Nanobody substitutions against a Chlamydiia Clp ATPase C-terminal domain-containing protein

Target sequence: MFSQDGVKLDFTEDALKAVAKKAIDAGTGARALRMILENSLSDLMFDIPSDETVKEVLIEKETIADGKDPVVKRDDTKKIA

Starting nanobody: QVQLQESGGGLVQAGGSLRLSCAASGRTDNLFSMGWFRQAPGTEREFVAAIFVKGSIPYYADSVKGRFTISIDKAKNTVYLQMNSLKPEDTAVYYCAALELDDYFRLYDYWGQGTQVTVSS

Folding the sequences together gives this model.
Amino acid sequence: MFSQDGVKLDFTEDALKAVAKKAIDAGTGARALRMILENSLSDLMFDIPSDETVKEVLIEKETIADGKDPVVKRDDTKKIA
Amino acid sequence: QVQLQESGGGLVQAGGSLRLSCAASGRTDNLFSMGWFRQAPGTEREFVAAIFVKGSIPYYADSVKGRFTISIDKAKNTVYLQMNSLKPEDTAVYYCAALELDDYFRLYDYWGQGTQVTVSS
């Protein structure tokens, strides 16, 4: 959970196919999928929990294949100081 | 905690078929993928086939593509591996595996106890 408010995480079908292709191409057996996901998601795990405005995160093919930033949707009503 | 229970292994002649089942129980809400790995004596455990739970999207190792079909019954949290055109080199212990991705993007692996598949020539 990115926050106690329940961040919605989703992958497009093309993102899932890209994960599978990377895992198969790496040829490292059981650990490949886990490693691909850990590498692709590490920046999110580091950055997103500190931003309580984040409500949804969408992982696209380019996030997996090219390292592009994920699509992030926010609810700015939680930024009141 | 997720528990995996395999079934369906056995002895079969080359060219034959078997169907493996793997039922997941426990806290299954965050299962990201389920699938099958296999290990022959003296080798490393190798990937066979898996399915992303969301969208029911399968993917396969090249060595089984076209011969094996993975499917999922989401209501039962059960995956099936239909193995057709079996060859002696398919002989192995087949392990069900599940990958959990929690809300903190932490990944947890779960493994079944394995079921023996033996393909005789």
């Amino acid at each position: 959970m990115f926050s106690q408010d329940g961040v919605k995480l989703d992958f497009t079908e093309d993102a899932l196919k890209a994960v599978a292709k990377k895992a198969i191409d790496a040829g490292t057996g059981a650990r490949a999928l886990r490693m691909i996901l850990e590498n692709s998601l590490s920046d999110l795990m580091f950055d997103i929990p500190s931003d309580e405005t984040v409500k949804e995160v969408l992982i696209e093919k380019e996030t997996i294949a090219d390292g592009k930033d994920p699509v992030v949707k926010r609810d700015d009503t939680k930024k009141i100081a | 905690q997720v528990q995996l229970q395999e079934s369906g292994g056995g002895l079969v002649q080359a060219g034959g078929s078997l169907r493996l089942s793997c039922a997941a129980s426990g806290r299954t809400d965050n299962l990201f993928s389920m699938g099958w790995f296999r290990q022959a004596p003296g080798t490393e455990r190798e990937f066979v086939a898996a399915i992303f739970v969301k969208g029911s999207i399968p993917y396969y190792a090249d060595s089984v593509k076209g011969r094996f079909t993975i499917s999922i019954d989401k209501a039962k949290n059960t995956v099936y591996l239909q193995m057709n055109s079996l060859k002696p080199e398919d002989t192995a212990v087949y392990y069900c595996a599940a990958l959990e991705l929690d809300d903190y993007f932490r990944l947890y692996d779960y493994w079944g106890q394995g079921t023996q598949v033996t393909v005789s020539s």

The site is a largely hydrophobic surface, built from target helices bearing Leu16, Ala20, Leu37 and Leu41, a strand containing Leu9 and Phe11, and nearby loops. Charged residues, including Asp10, Arg34 and Glu38, lie alongside. The nanobody meets it with all three CDRs and part of its framework.

All structures and binding effects described here are computed, not measured. Numbering is sequential along each chain, without an antibody scheme. Each candidate carries substitutions in the nanobody and is compared with the reference, the best design so far.

1. L107A shortens a CDR3 leucine that lies against target Arg34, Leu37 and Glu38 and hydrogen-bonds to Arg34 through its backbone. The predicted effect is neutral, and the starting design remains the reference. Alanine loses the hydrogen bond and the Leu37 contact, while binder Asp103 gains a contact with target Gln4. The full leucine appears dispensable.

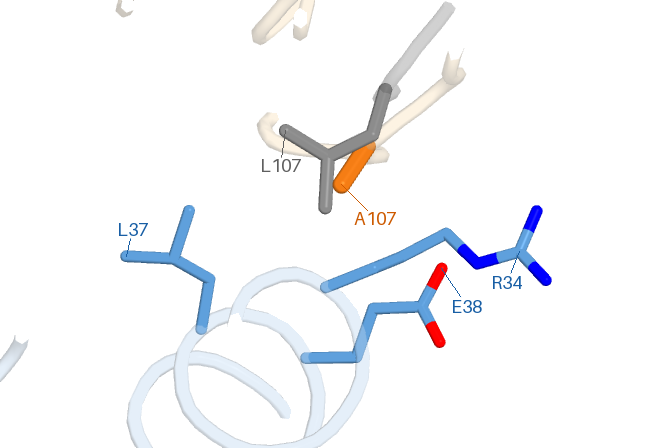
L107A beside target Arg34, Leu37 and Glu38, with the old side chain gray, the new one orange and target residues blue. Only one of the repeated predictions is pictured each time, with dashes for its possible hydrogen bonds; a bond that most other predictions lack is treated as absent in the text.

2. D103L replaces a CDR3 aspartate with no consistent target contact. Predicted binding is essentially unchanged, so the reference stands. Leucine only grazes target Gln4 and probably buries too little surface to matter.

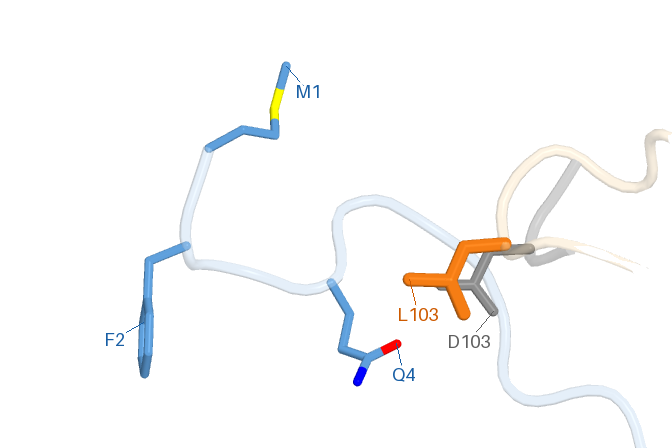
D103L with target Met1, Phe2 and Gln4.

3. F52I/D103N changes that same aspartate along with a CDR2 phenylalanine resting on target Leu16, Val19 and Ala20. The pair is computed to be favorable and becomes the reference. Ile52 keeps all three contacts, and Asn103 forms a backbone-to-backbone hydrogen bond with target Val7. Binder Phe32 also reaches target Val19 and Leu33, and binder Lys54 reaches Leu16, though binder Ile57 leaves Glu13. Closer seating or the new bond could explain the gain, but neither substitution is isolated.

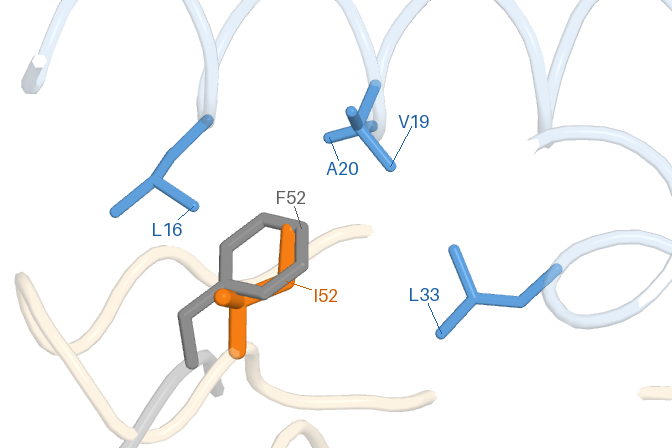
F52I with target Leu16, Val19, Ala20 and Leu33.

4. I52M/I57V alters two CDR2 isoleucines, the first on target Leu16, Val19 and Ala20, the second on Leu16 and Lys17. The predicted effect is negative, and both isoleucines stay. Methionine extends to target Leu33, but valine gives up Leu16, and binder Phe32, Leu99 and Phe105 each lose a contact. Packing seems to loosen, through either change or both.

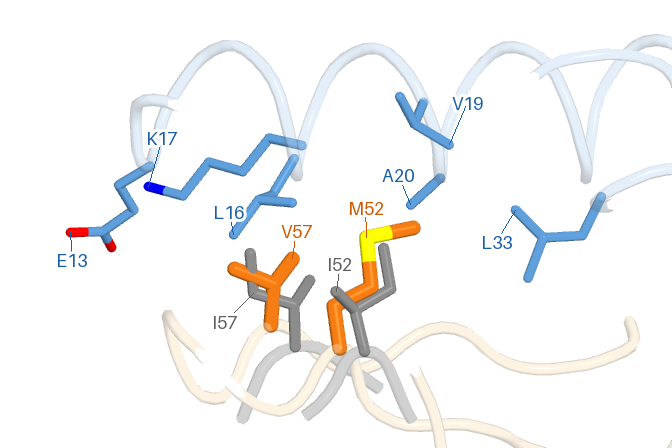
I52M/I57V with target Leu16, Lys17, Val19, Ala20 and Leu33.

5. F32Y adds a hydroxyl to the CDR1 ring nestled among target Phe11, Leu16, Val19, Leu33 and Leu37. This is computed to be strongly unfavorable and is dropped. The candidate has no reliable binding mode to inspect, but a polar group would plausibly lose its water here without finding a partner.

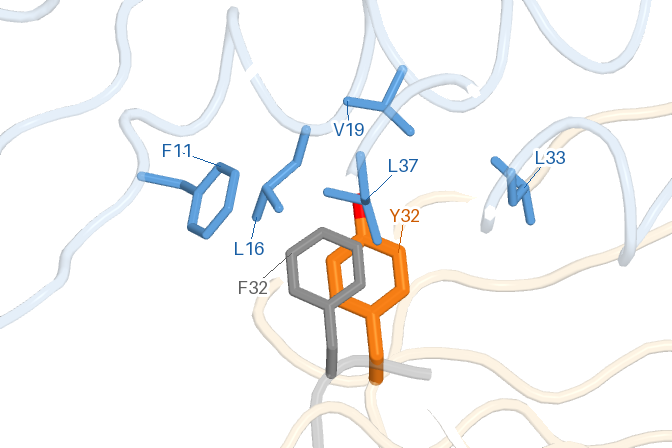
F32Y with target Phe11, Leu16, Val19, Leu33 and Leu37.

6. Y59L exchanges a CDR2 tyrosine lying across target Ala20, Ala23 and Ile24. The predicted effect is positive, making this the new reference. Of those three, leucine keeps only Ala20; binder Phe32 also loses target Leu33, and binder Ile52 loses Val19. A smaller aliphatic group may suit this helix face, but the contacts do not explain the improvement.

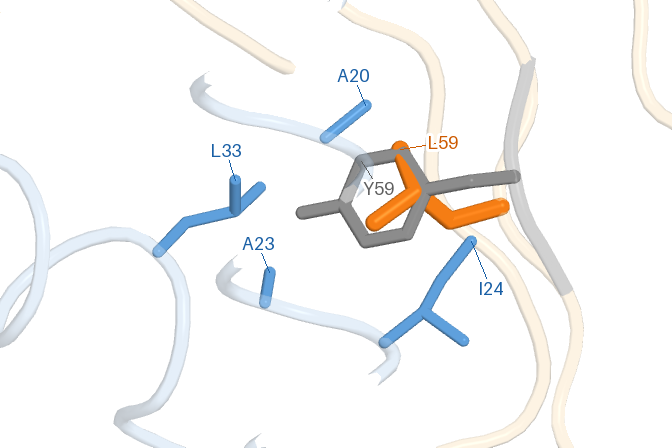
Y59L with target Ala20, Ala23 and Ile24.

7. I52Y/F105Y introduces two tyrosines. Binder Ile52 touches target Leu16 and Ala20, while Phe105 in CDR3 sits among target Phe2, Val7, Leu9, Leu41, Leu44, Met45 and Val57. The predicted effect is strongly negative, so neither is kept. The complex cannot be modelled with confidence. Both hydroxyls would face nonpolar surroundings, and either could be responsible.

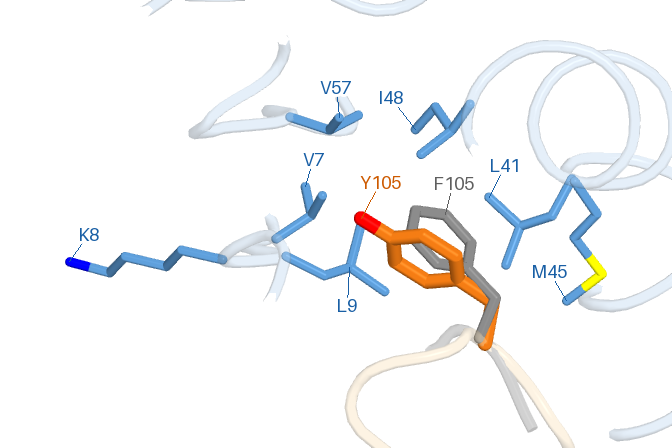
F105Y with target Val7, Leu9, Leu41, Met45 and Val57.

8. S33T/L59R modifies a CDR1 serine that brushes target Leu33 and the leucine on target Ala20. Together they are computed to be highly unfavorable, and the reference holds. No dependable pose emerges. A charge against the nonpolar helix face is a reasonable suspect, although crowding by threonine cannot be excluded.

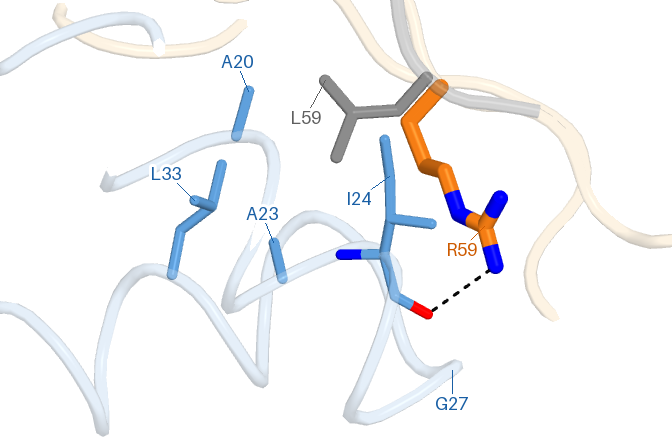
L59R with target Ala20, Ala23, Ile24 and Leu33.

9. A50W greatly enlarges a CDR2 alanine in marginal contact with target Leu33. Here the predicted effect is negative, and alanine is retained. Tryptophan meets target Ala30 and binder Phe47 picks up Gly29, while binder Phe32 trades Val19 for Leu33. The indole may nudge the nanobody out of its preferred seating.

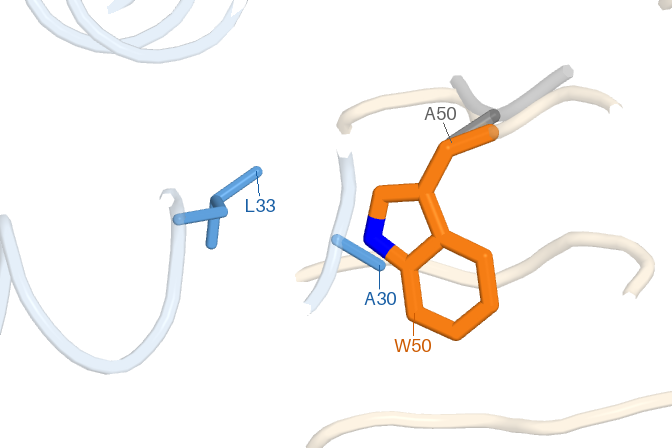
A50W with target Ala30 and Leu33.

10. F32H substitutes an imidazole for the phenyl ring contacting target Phe11, Leu16, Val19 and Leu37. It is computed to be very unfavorable and is discarded. As with tyrosine, the binding mode is uncertain. One ring is larger than phenylalanine and the other smaller, so their shared polarity is the likelier problem.

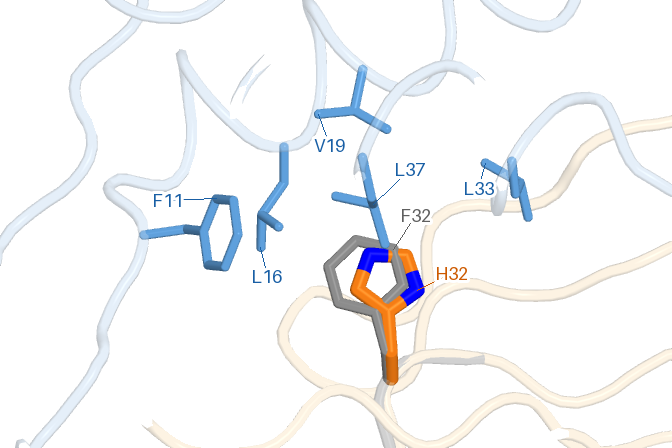
F32H, laid onto the reference pose, with target Phe11, Leu16, Val19 and Leu37.

11. I52W/Y104E changes the isoleucine on target Leu16 and Ala20, plus a CDR3 tyrosine that covers target Phe2 and Gly6 and hydrogen-bonds to the Gln4 backbone. A large negative effect is predicted, and the pair is set aside. Without a trustworthy pose, the cause remains open: tryptophan may crowd the helix, and glutamate removes an aromatic surface from the target's N-terminal loop.

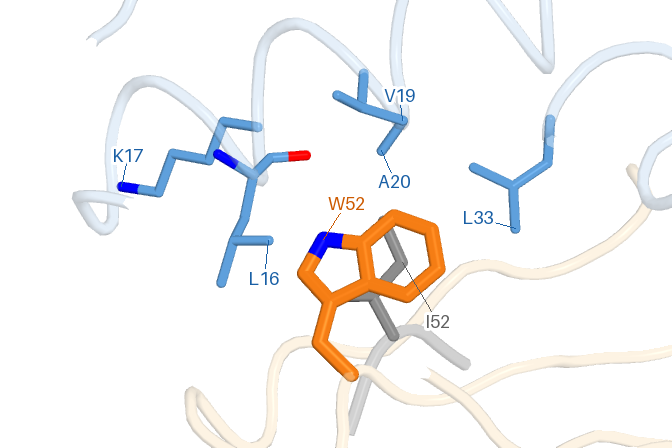
I52W with target Leu16, Val19, Ala20 and Leu33.

12. L101F enlarges a CDR3 leucine touching target Leu9, Phe11 and Leu41. The computed effect is negligible, leaving the reference in place. Phenylalanine keeps those partners and adds target Leu37 and Met45. There seems to be room for a ring, but filling it brings no predicted benefit.

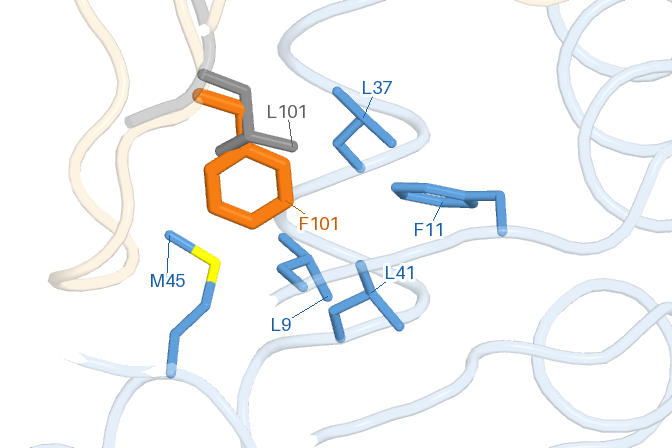
L101F with target Leu9, Phe11, Leu37, Leu41 and Met45.

13. Y108R replaces a CDR3 tyrosine that only skims target Arg34. The predicted effect is neutral, and tyrosine stays. Arginine makes equally little contact, probably remaining exposed enough for the like charges to avoid each other.

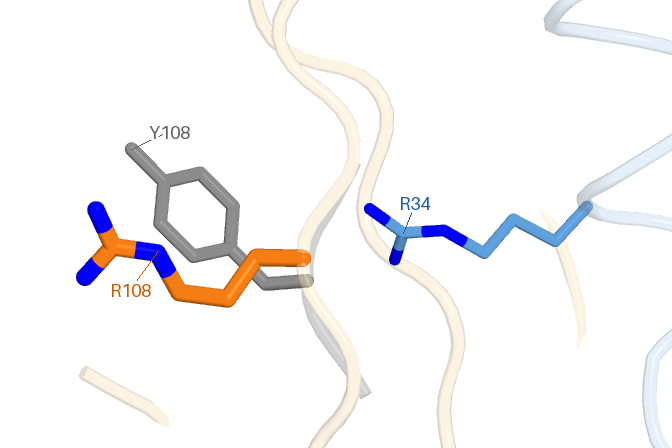
Y108R with target Arg34.

14. L107E puts an acid in place of the leucine against target Arg34, Leu37 and Glu38. The substitution is computed to be strongly unfavorable and is not adopted. Glutamate forms a salt bridge with Arg34 but lies close to Glu38. The backbone hydrogen bond and Leu37 contact disappear, and binder Leu101 loses target Leu41. Since alanine was tolerated here earlier, repulsion from Glu38 is a better explanation than the missing leucine.

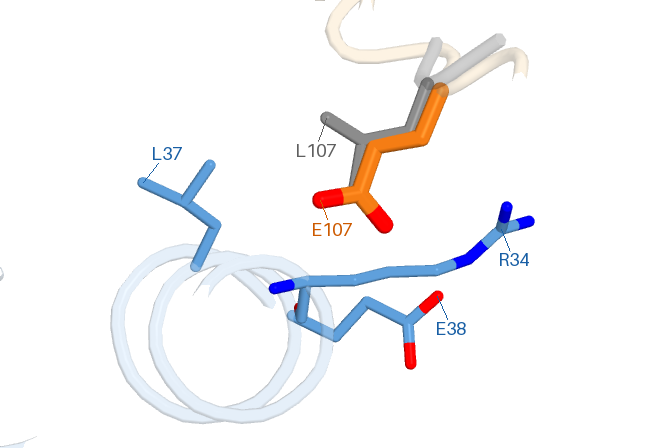
L107E with target Arg34, Leu37 and Glu38.

15. D109Q neutralizes the CDR3 aspartate that forms a salt bridge with target Arg34. Its predicted effect is strongly negative, so aspartate remains. Glutamine makes only glancing contact with target Ala30 and Arg34. Binder Leu101 also loses target Leu41, and binder Asn103 loses its bond to Val7, suggesting that the salt bridge helps position the whole loop.

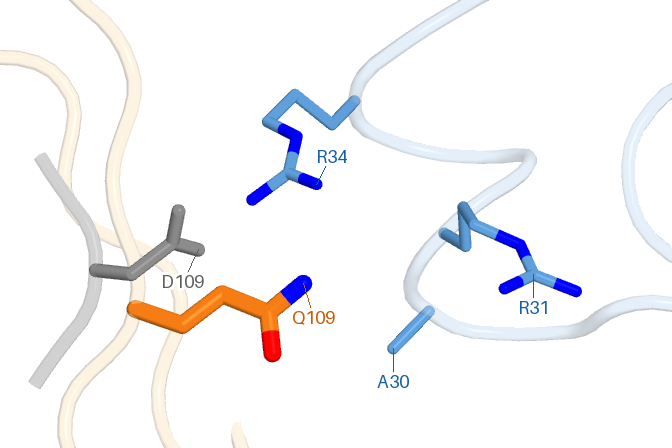
D109Q with target Ala30, Arg31 and Arg34.

16. F105I puts a branched aliphatic side chain in place of the ring among target Phe2, Val7, Leu9, Leu41, Leu44, Met45 and Val57. This candidate is computed to be favorable and takes over as the reference. Isoleucine keeps all but Leu9 and Val57. It may fit the pocket with less strain, though the contacts alone do not account for the gain.

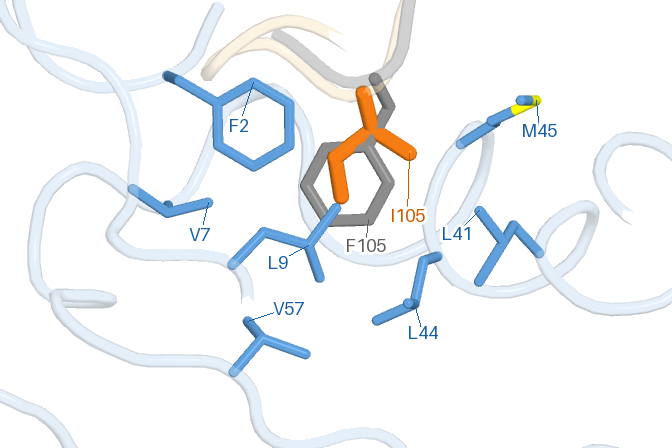
F105I with target Phe2, Val7, Leu9, Leu41, Leu44, Met45 and Val57.

17. N103Y replaces the asparagine whose backbone pairs with that of target Val7. The predicted effect is negative, and asparagine is kept. Tyrosine preserves the hydrogen bond and adds a contact with target Gly6, so no lost interaction explains the result. The ring may suit the loop's conformation less well.

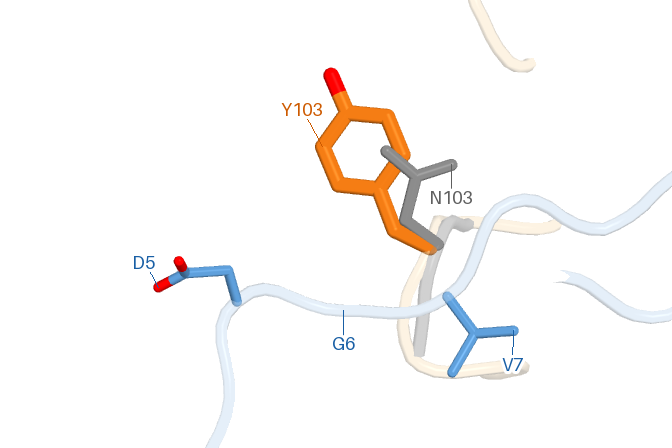
N103Y with target Asp5, Gly6 and Val7.

18. G55F adds a side chain to a CDR2 glycine that scarcely reaches target Glu13. The computed effect is neutral, and the reference is unchanged. The ring settles on target Glu13 and Leu16, but binder Phe32, Ile52 and Ile105 lose target Val19, Ala20 and Leu44, respectively. The gains and losses may cancel.

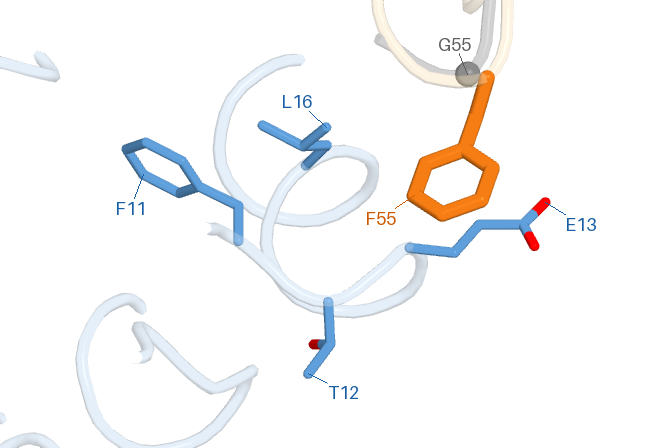
G55F with target Phe11, Glu13 and Leu16.

The best design is candidate 16, carrying F52I/Y59L/D103N/F105I. It is predicted to be far better than the starting nanobody, with moderate confidence in its modelled interface.

Final nanobody: QVQLQESGGGLVQAGGSLRLSCAASGRTDNLFSMGWFRQAPGTEREFVAAIIVKGSIPLYADSVKGRFTISIDKAKNTVYLQMNSLKPEDTAVYYCAALELDNYIRLYDYWGQGTQVTVSS

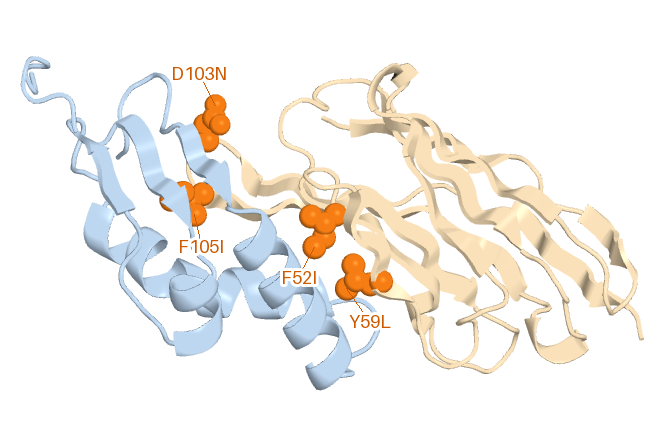
The final complex, with the target pale blue, the nanobody pale orange and side chains that differ from the start as orange spheres.

The predictions favor a hydrophobic interface with a few well-placed polar interactions. Binder position 32 wants phenylalanine against target Phe11, Leu16, Val19 and Leu37. Leucine at 59 suits the helix face around target Ala20, and isoleucine at 105 suits the pocket around target Leu41 and Met45, both outperforming aromatic rings. Binder position 101 accepts leucine or phenylalanine. The best design also has isoleucines at 52 and 57 and tyrosine at 104, though these positions were only varied in pairs.

Among polar contacts, the clearest preference is for binder Asp109 opposite target Arg34. Binder Asn103 pairs with the target Val7 backbone and is favored over tyrosine, while the salt bridge from binder Lys54 to target Asp10 persists but is untested. The predictions argue against polar rings at binder position 32, tryptophan at 50, an acid at 107 beside target Glu38, and removing the charge at 109. Extra bulk at 55 or 101 adds contacts without improving predicted binding.